Side chains at a nanobody interface with an MTTase N-terminal domain

The surface covered by this nanobody was built mainly from two helical stretches and the loop residues beside them. It offered a mixture of hydrophobic side chains, exposed backbone and charged groups. It belonged to our target, the MTTase N-terminal domain of tRNA-2-methylthio-N(6)-dimethylallyladenosine synthase from Syntrophomonas wolfei subsp. wolfei.

The target sequence: LKYRILTYGCQMNVRDSETIAGLLEGSGFNQAEDLSEADLIVFNTCSVRHSAENKVYGKLGEIASLKKKRPELLIAFGGCMAQLPEVRQKLKKRGVDVVFGTHNIHELPYLIARAKE

The starting nanobody, 122 residues long: QVQLQESGGGLVQPGGSLRLSCAASGFTIINNPSSWVRQAPGEGREWVSSISRGTNITYYDDSVKGRFTIARDNVKNTLYLLMDSLKSDDTAVYYCTTSMIDSRRGTISLVWGQGTQVTVSS

Backbone model:
């Protein structure tokens, strides 16, 4: 299985993206060369402002449409705002399978496997 | 064929200790990341601890750091949770679970044990 991480925001998000990559590779995933090869796409959005939200949601809509052709595709979304119940519902309606935060980033392999259940 | 079996739960007083065991059969425990997850009555499942495949890198929920230790015995194909300084809030059914991710076959699955009850009461 292959993954891609889409990182939005500052340098601290880059560090979290490196942690996510390490966890996924430690679970048996390999990095995909492009989005079309990925079985898992991870949005890392910890410091996204409202003007950047449209870009993130636009990309999410593009990725979610890929699920119509590839129903096995998983979408994980991480960010500080992702912990709000209202935001979590909006993300699920937009095709997100896993929502995580900085506090539970280490749970990610478990959360991915649970979502496939 | 693929199976996890927990044991070692029981009734213990606050401040006490328990060791939970999770025996794996049908697969090799070191080749997959494994976790302990607990569920108190009327509550959702709560992640407790994880161990990486191969490298023994360990992770803990903040509520158990310094009190719980996850470990693995690759010869016995067994995962452990060593629990010290137990509190009433630790009362739950404890499950071991393994994330089986096969990149070649394109499969993702979660194998669960049946759970073992831990009760901490005076």
């Amino acid at each position: 299985l292959k993954y891609r991480i889409l990182t939005y925001g500052c340098q601290m998000n880059v560090r979290d993206s490196e942690t996510i990559a390490g966890l996924l590779e430690g679970s048996g995933f390999n990095q995909a060369e492009d989005l079309s090869e990925a079985d898992l796409i991870v949005f890392n959005t910890c410091s996204v402002r409202h003007s950047a939200e449209n870009k993130v949601y636009g990309k999410l809509g593009e990725i979610a449409s890929l699920k119509k052709k590839r129903p096995e595709l998983l979408i994980a979304f991480g960010g500080c705002m992702a912990q709000l119940p209202e935001v979590r519902q909006k993300l699920k309606k937009r095709g997100v399978d896993v929502v995580f935060g900085t506090h539970n980033i280490h749970e990610l392999p478990y959360l991915i496997a649970r979502a496939k259940e | 064929q693929v199976q996890l079996q927990e044991s070692g739960g029981g009734l213990v007083q606050p401040g006490g200790s328990l060791r939970l065991s999770c025996a794996a059969s049908g697969f090799t425990i070191i080749n997959n990341p494994s976790s302990w997850v607990r569920q108190a009555p009327g509550e959702g499942r709560e992640w407790v601890s994880s161990i990486s495949r191969g490298t023994n890198i360990t992770y803990y929920d903040d509520s158990v750091k310094g009190r719980f230790t996850i470990a693995r015995d690759n010869v016995k194909n067994t995962l452990y949770l060593l629990m010290d300084s137990l509190k009433s809030d630790d009362t739950a059914v404890y499950y071991c679970t393994t994330s089986m991710i096969d990149s070649r076959r394109g499969t993702i699955s979660l194998v669960w044990g049946q759970g073992t009850q831990v009760t901490v009461s005076s």

All structures and binding effects described here were computed, and none was measured. Residues were numbered sequentially along each chain, without an antibody numbering scheme.

In the starting model, the binder's CDR1 and CDR2 lay against the target helix carrying L23, G26 and S27. CDR3 stretched from target L1 and F29 to the other helical stretch, around P109, Y110 and A113, which the binder's framework also touched through V37, W47 and W112. Each variant was made from the best design so far, which we will call the baseline, and was compared with it.

1. With P33E, the binder was predicted to hold the target less firmly. Binder P33, in CDR1, had rested against target S27, whereas the glutamate variant could not be placed on the target with confidence. One plausible reading was that this spot offered a carboxylate too little to make up for the water it would shed. The starting design remained the baseline.

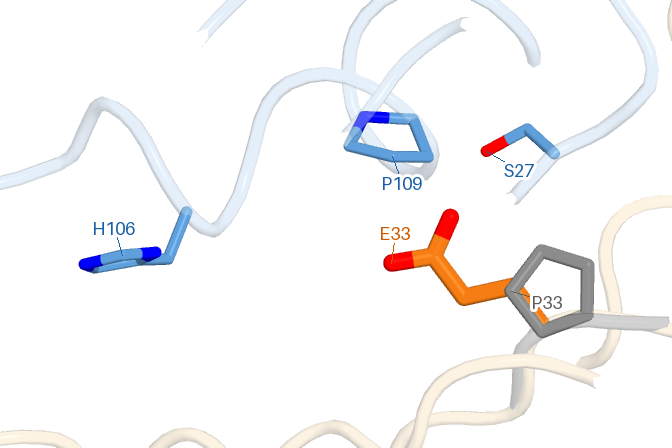
P33E overlaid on the baseline pose near target S27, H106 and P109, with the old side chain in gray, the new one in orange and target residues in blue. Each close-up shows one of several predicted models, with close polar atoms joined by dashes; the text follows the consensus of the predictions, so the two can differ.

2. The computed outcome of L110Y was a less stable complex. Binder L110, in CDR3, had nestled among target Y110, A113, R114 and E117, along one face of a helix. With tyrosine, no reliable binding arrangement emerged. Its longer, rigid ring may have fitted poorly in a space that suited a branched aliphatic group, and the leucine stayed.

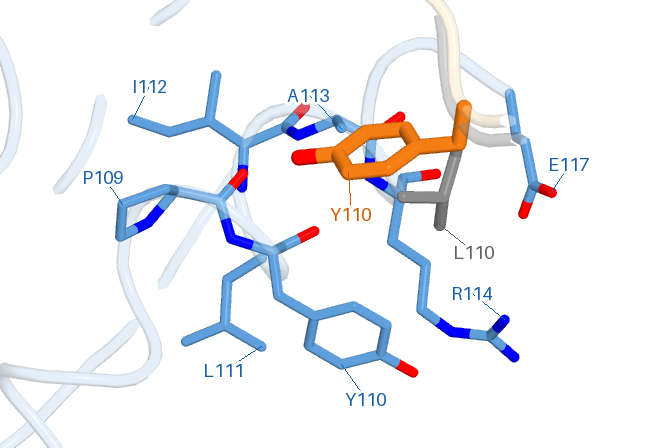
L110Y superimposed on the baseline pose, beside target Y110, A113, R114 and E117.

3. The next change was G106K, and the predicted outcome for binding was a large improvement. The glycine in CDR3 had only grazed target L1. Lysine lay against both L1 and D39 and formed a salt bridge with D39, so its hydrocarbon stem and positive tip each found a partner, which probably explained the gain. Elsewhere, binder W47 picked up target H106. Binder R53 shifted its packing from target G26 and S27 to G28, and its hydrogen bond to G26 now ran from backbone to backbone. G106K was carried forward.

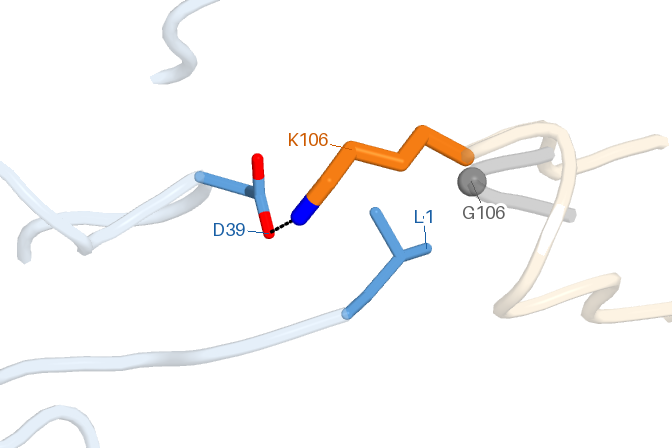
G106K in close-up with target L1 and D39.

4. For the binder carrying L110K, the modelled association was strongly disfavored relative to the new baseline. Here binder L110 had touched target A113, R114 and E117, and the lysine variant gave no trustworthy pose. Although target E117 might look like a partner for lysine, the mutation would also bring positive charge near R114 and remove a compact hydrophobic cover from A113. It was not kept.

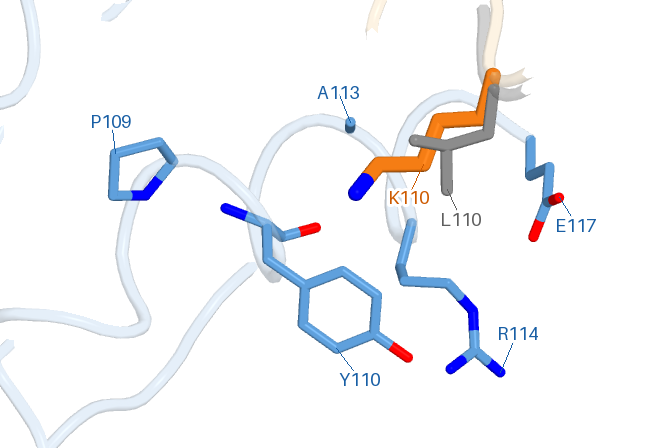
L110K laid onto the baseline pose, with target A113, R114 and E117 nearby.

5. Following R53D, predicted affinity decreased sharply from the baseline. Binder R53, in CDR2, had shared a backbone hydrogen bond with target G26 and leaned on G28. With aspartate, the binder's placement became uncertain. The end of a helix tends to expose carbonyl oxygens, so a short, negative side chain may have been repelled there. Arginine was retained.

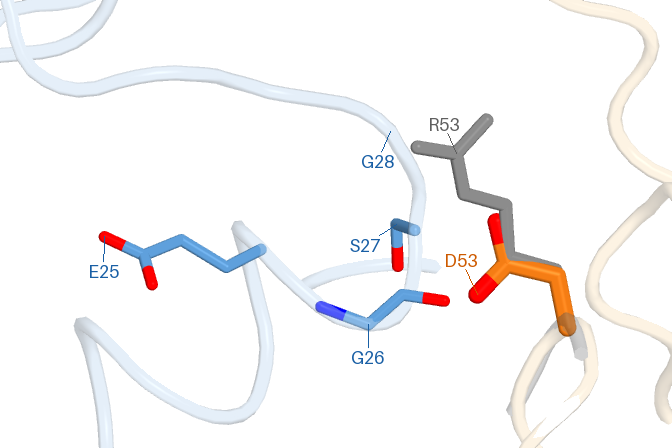
R53D overlaid on the baseline pose beside target E25, G26, S27 and G28.

6. Under T97W, computed affinity went down steeply. The small threonine at the base of CDR3 had sat against target Y110, and the tryptophan variant yielded no convincing complex. Binder V37 and W112 had also flanked that tyrosine from the start, so there was probably little room for another large ring. The baseline kept T97.

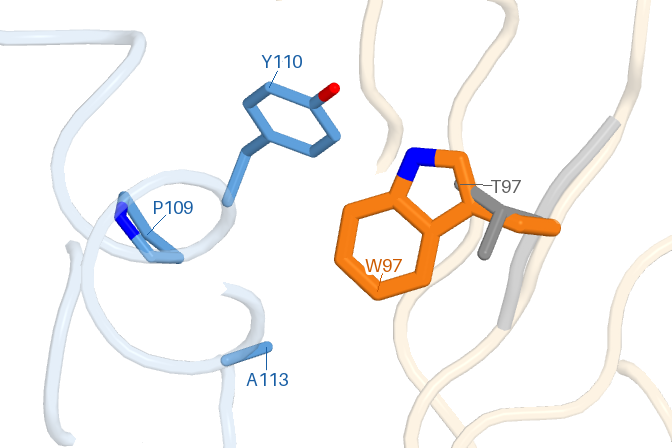
T97W shown with target P109, Y110 and A113.

7. With L110Y, now on the baseline containing K106, the binder was expected to hold the target far less firmly. Leucine's contacts with target A113, R114 and E117 gave way to a model too uncertain to interpret. The salt bridge available elsewhere in CDR3 apparently could not compensate for tyrosine here, and the mutation was dropped.

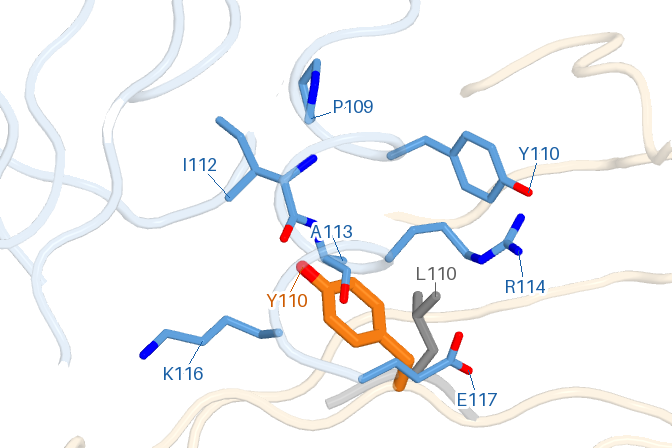
L110Y placed on the baseline pose near target Y110, A113, R114, K116 and E117.

8. R53S was predicted to destabilize the complex. Serine still made a hydrogen bond to the backbone of target G26, but it lacked arginine's packing against G28. Binder I101 gained a contact with that glycine, while binder K106 lost its packing on target D39 and binder W112 lost its packing on target R114. A hydrogen bond alone therefore seemed insufficient to replace arginine, which stayed.

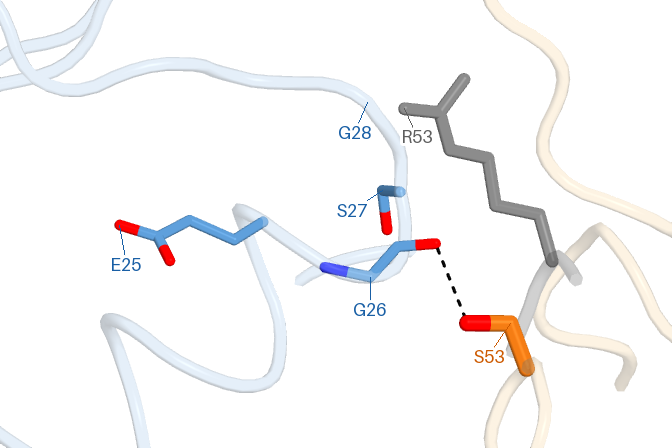
R53S next to target E25, G26, S27 and G28.

9. The binder then received D102S, and the computed outcome was essentially no change in binding. Neither aspartate nor serine at this CDR3 position made a lasting contact with the target. That was consistent with a side chain lying outside the working interface, where removing a charge mattered little. The baseline kept D102.

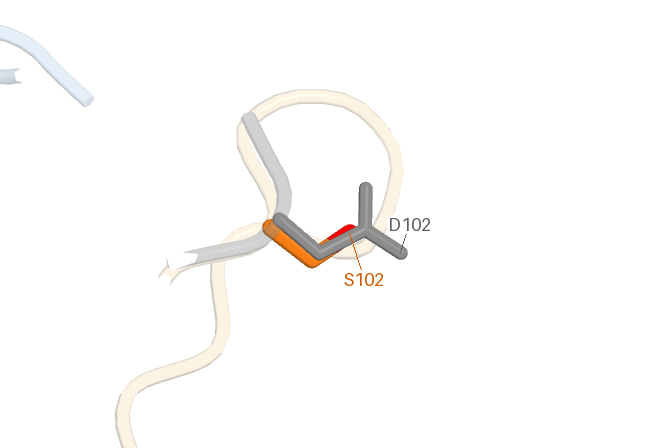
D102S in close-up, with no target residue near enough to be drawn.

10. For the binder carrying P33M, the predicted association was strongly favored over the baseline. Proline had touched only target S27. Methionine kept that contact and reached target P109, spanning the two helical stretches. Binder I101 also gained target G28, while packing was lost between binder T97 and target Y110 and between binder K106 and target D39, although the salt bridge survived. Given the earlier glutamate result, the benefit probably came from combining reach with a nonpolar surface. P33M joined G106K in the baseline.

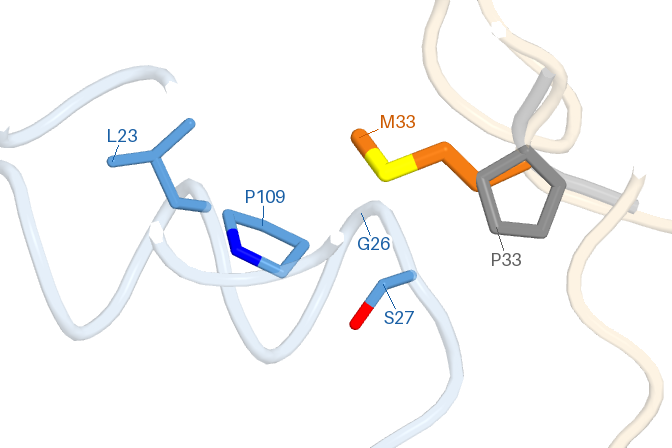
P33M among target L23, G26, S27 and P109.

11. Following L110Y on this doubly mutated baseline, modelled affinity decreased greatly. Binder L110 had again been seated against target A113, R114 and E117, and again the tyrosine variant found no dependable pose. The same direction of change in three backgrounds suggested a local problem of fit. Leucine remained.

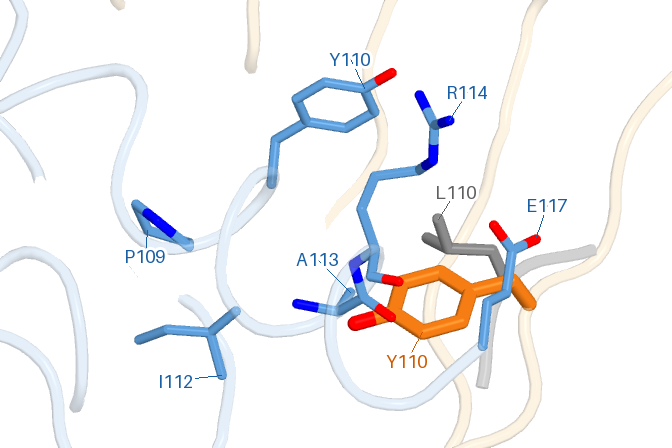
L110Y superimposed on the baseline pose alongside target Y110, I112, A113, R114 and E117.

12. Under K106N, predicted affinity went down by a wide margin. The binder's lysine had supplied packing against target L1 and the salt bridge to D39, whereas the asparagine variant could not be positioned reliably. Asparagine is polar, but short and neutral. Together with the glycine comparison, this suggested that the site rewarded length and positive charge. K106 was kept.

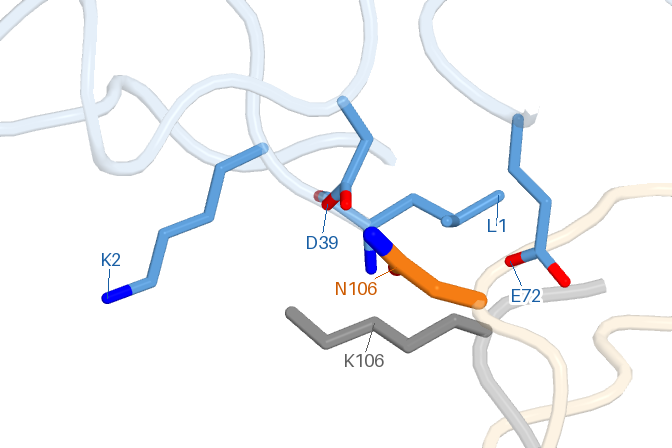
K106N laid onto the baseline pose near target L1, K2, D39 and E72.

13. With R53Y, the modelled binder held the target far less firmly. Yet tyrosine preserved the backbone hydrogen bond with target G26, kept the packing against G26 and G28, and added S27. The contacts did not explain this result. Aspartate, serine and tyrosine had all removed a positive charge near the helix end and target E25, which offered a possible common cause, although no salt bridge was seen there. R53 stayed.

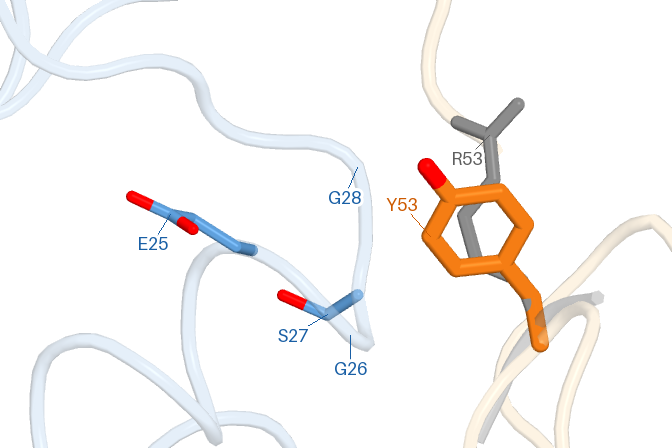
R53Y beside target E25, G26, S27 and G28.

14. M33W left the computed stability of the complex about unchanged. Tryptophan retained methionine's contacts with target S27 and P109 and added L23 and G26. Binder T97 regained target Y110, but binder D61 came close to target E107, another negative charge. The extra packing may have been offset by that repulsion, or methionine may already have supplied most of the benefit. The baseline kept M33.

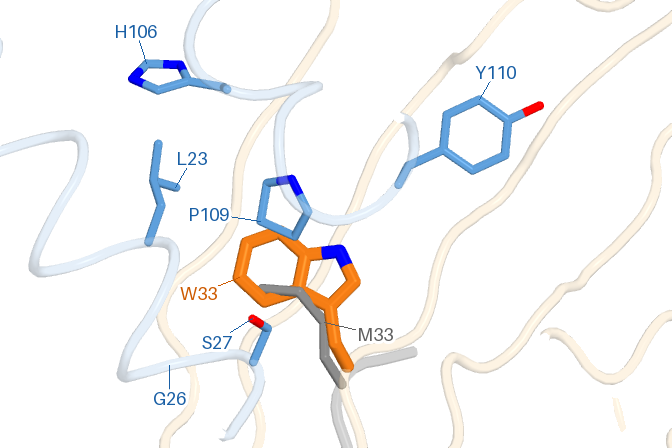
M33W surrounded by target L23, G26, S27, H106, P109 and Y110.

15. The next mutation was S52E, and the predicted outcome for binding was a large decline. Binder S52, in CDR2, had sat directly against target G26, and with glutamate no well-defined complex was obtained. Because glycine lets a partner approach the backbone closely, a longer, charged side chain probably had neither the room nor a suitable partner. Serine was retained.

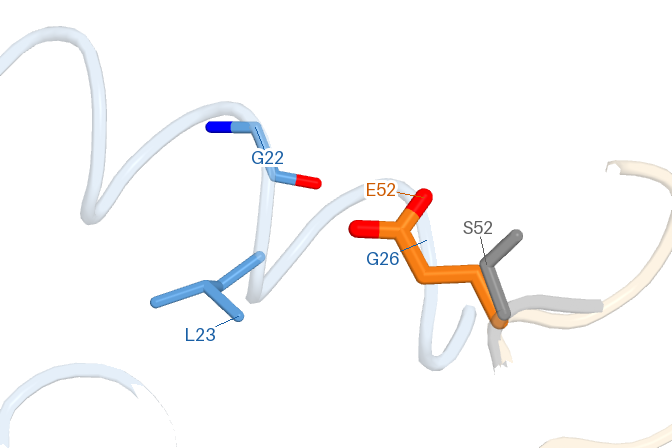
S52E overlaid on the baseline pose near target G22, L23 and G26.

16. For the binder carrying I108F, the computed association was disfavored relative to the baseline. This CDR3 isoleucine had contacted target L1, F29, A113 and K116. Phenylalanine kept L1, F29 and A113 and added S27 and I112, but lost K116. Since both side chains are hydrophobic, shape was the likelier issue, with the branched group apparently fitting better than a flat ring. I108 remained.

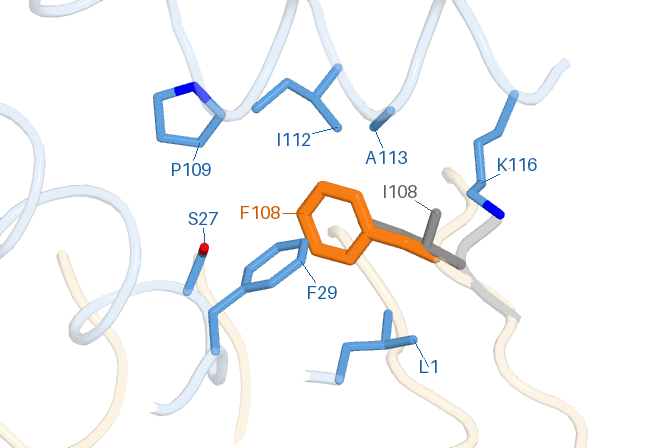
I108F among target L1, S27, F29, I112, A113 and K116.

17. Following S99I, predicted affinity increased over the baseline. The serine in CDR3 had made only glancing contact with target A113, whereas isoleucine packed against both P109 and A113. Binder M33 also gained a contact with target G26. A larger, nonpolar side chain probably covered this proline and alanine surface better than a small hydroxyl-bearing one. S99I was carried forward.

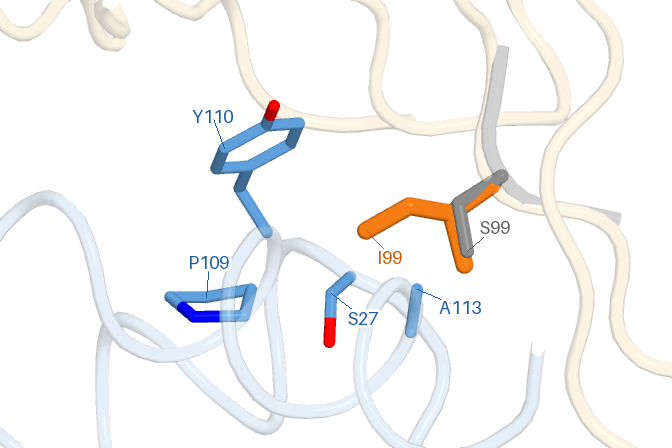
S99I with target S27, P109, Y110 and A113.

The best design overall carried P33M+S99I+G106K. Its predicted binding was far better than that of the starting nanobody, and its interface was modelled with confidence.

Its sequence: QVQLQESGGGLVQPGGSLRLSCAASGFTIINNMSSWVRQAPGEGREWVSSISRGTNITYYDDSVKGRFTIARDNVKNTLYLLMDSLKSDDTAVYYCTTIMIDSRRKTISLVWGQGTQVTVSS

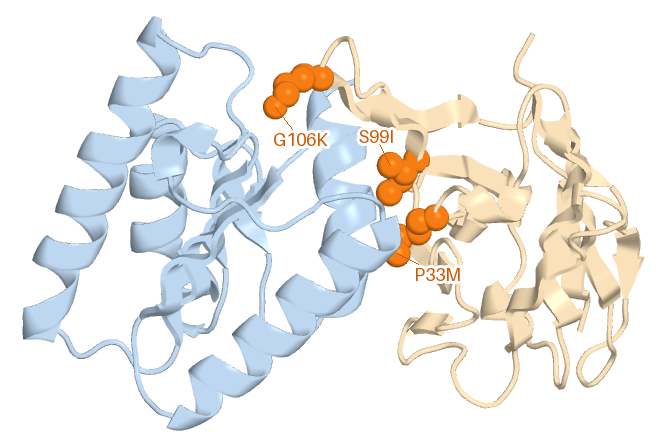
The whole final complex, with the target in pale blue, the binder in pale orange and the side chains of P33M+S99I+G106K as orange spheres.

So what did this target want from a binder? The predictions favored nonpolar side chains of the right shape across its two helical stretches. At binder position 33, methionine linked target G26 and S27 with P109, and tryptophan did about as well. In CDR3, they favored branched aliphatic residues: I99 against target P109 and A113, I108 against target L1, F29, A113 and K116, and L110 along the target helix from Y110 to E117.

Beside that packing, the predictions favored two long, positive side chains on the binder: K106, which paired with target D39, and R53, which lay by target G26 and G28. Small residues suited binder positions 52 and 97, though each was compared with only one alternative. Binder V37, W47, Y59, I101 and W112 completed the modelled interface but were never varied, so their preferences remained unknown.

The predictions argued against acidic residues at binder positions 33, 52 and 53, against lysine at 110, and against short, neutral residues at 53 and 106. They also disfavored the aromatic rings tried at 53, 97, 108 and 110. Touching more of the target was not enough by itself, and the predicted gains came where a small, lightly engaged residue gave way to one that reached a chemically matching partner.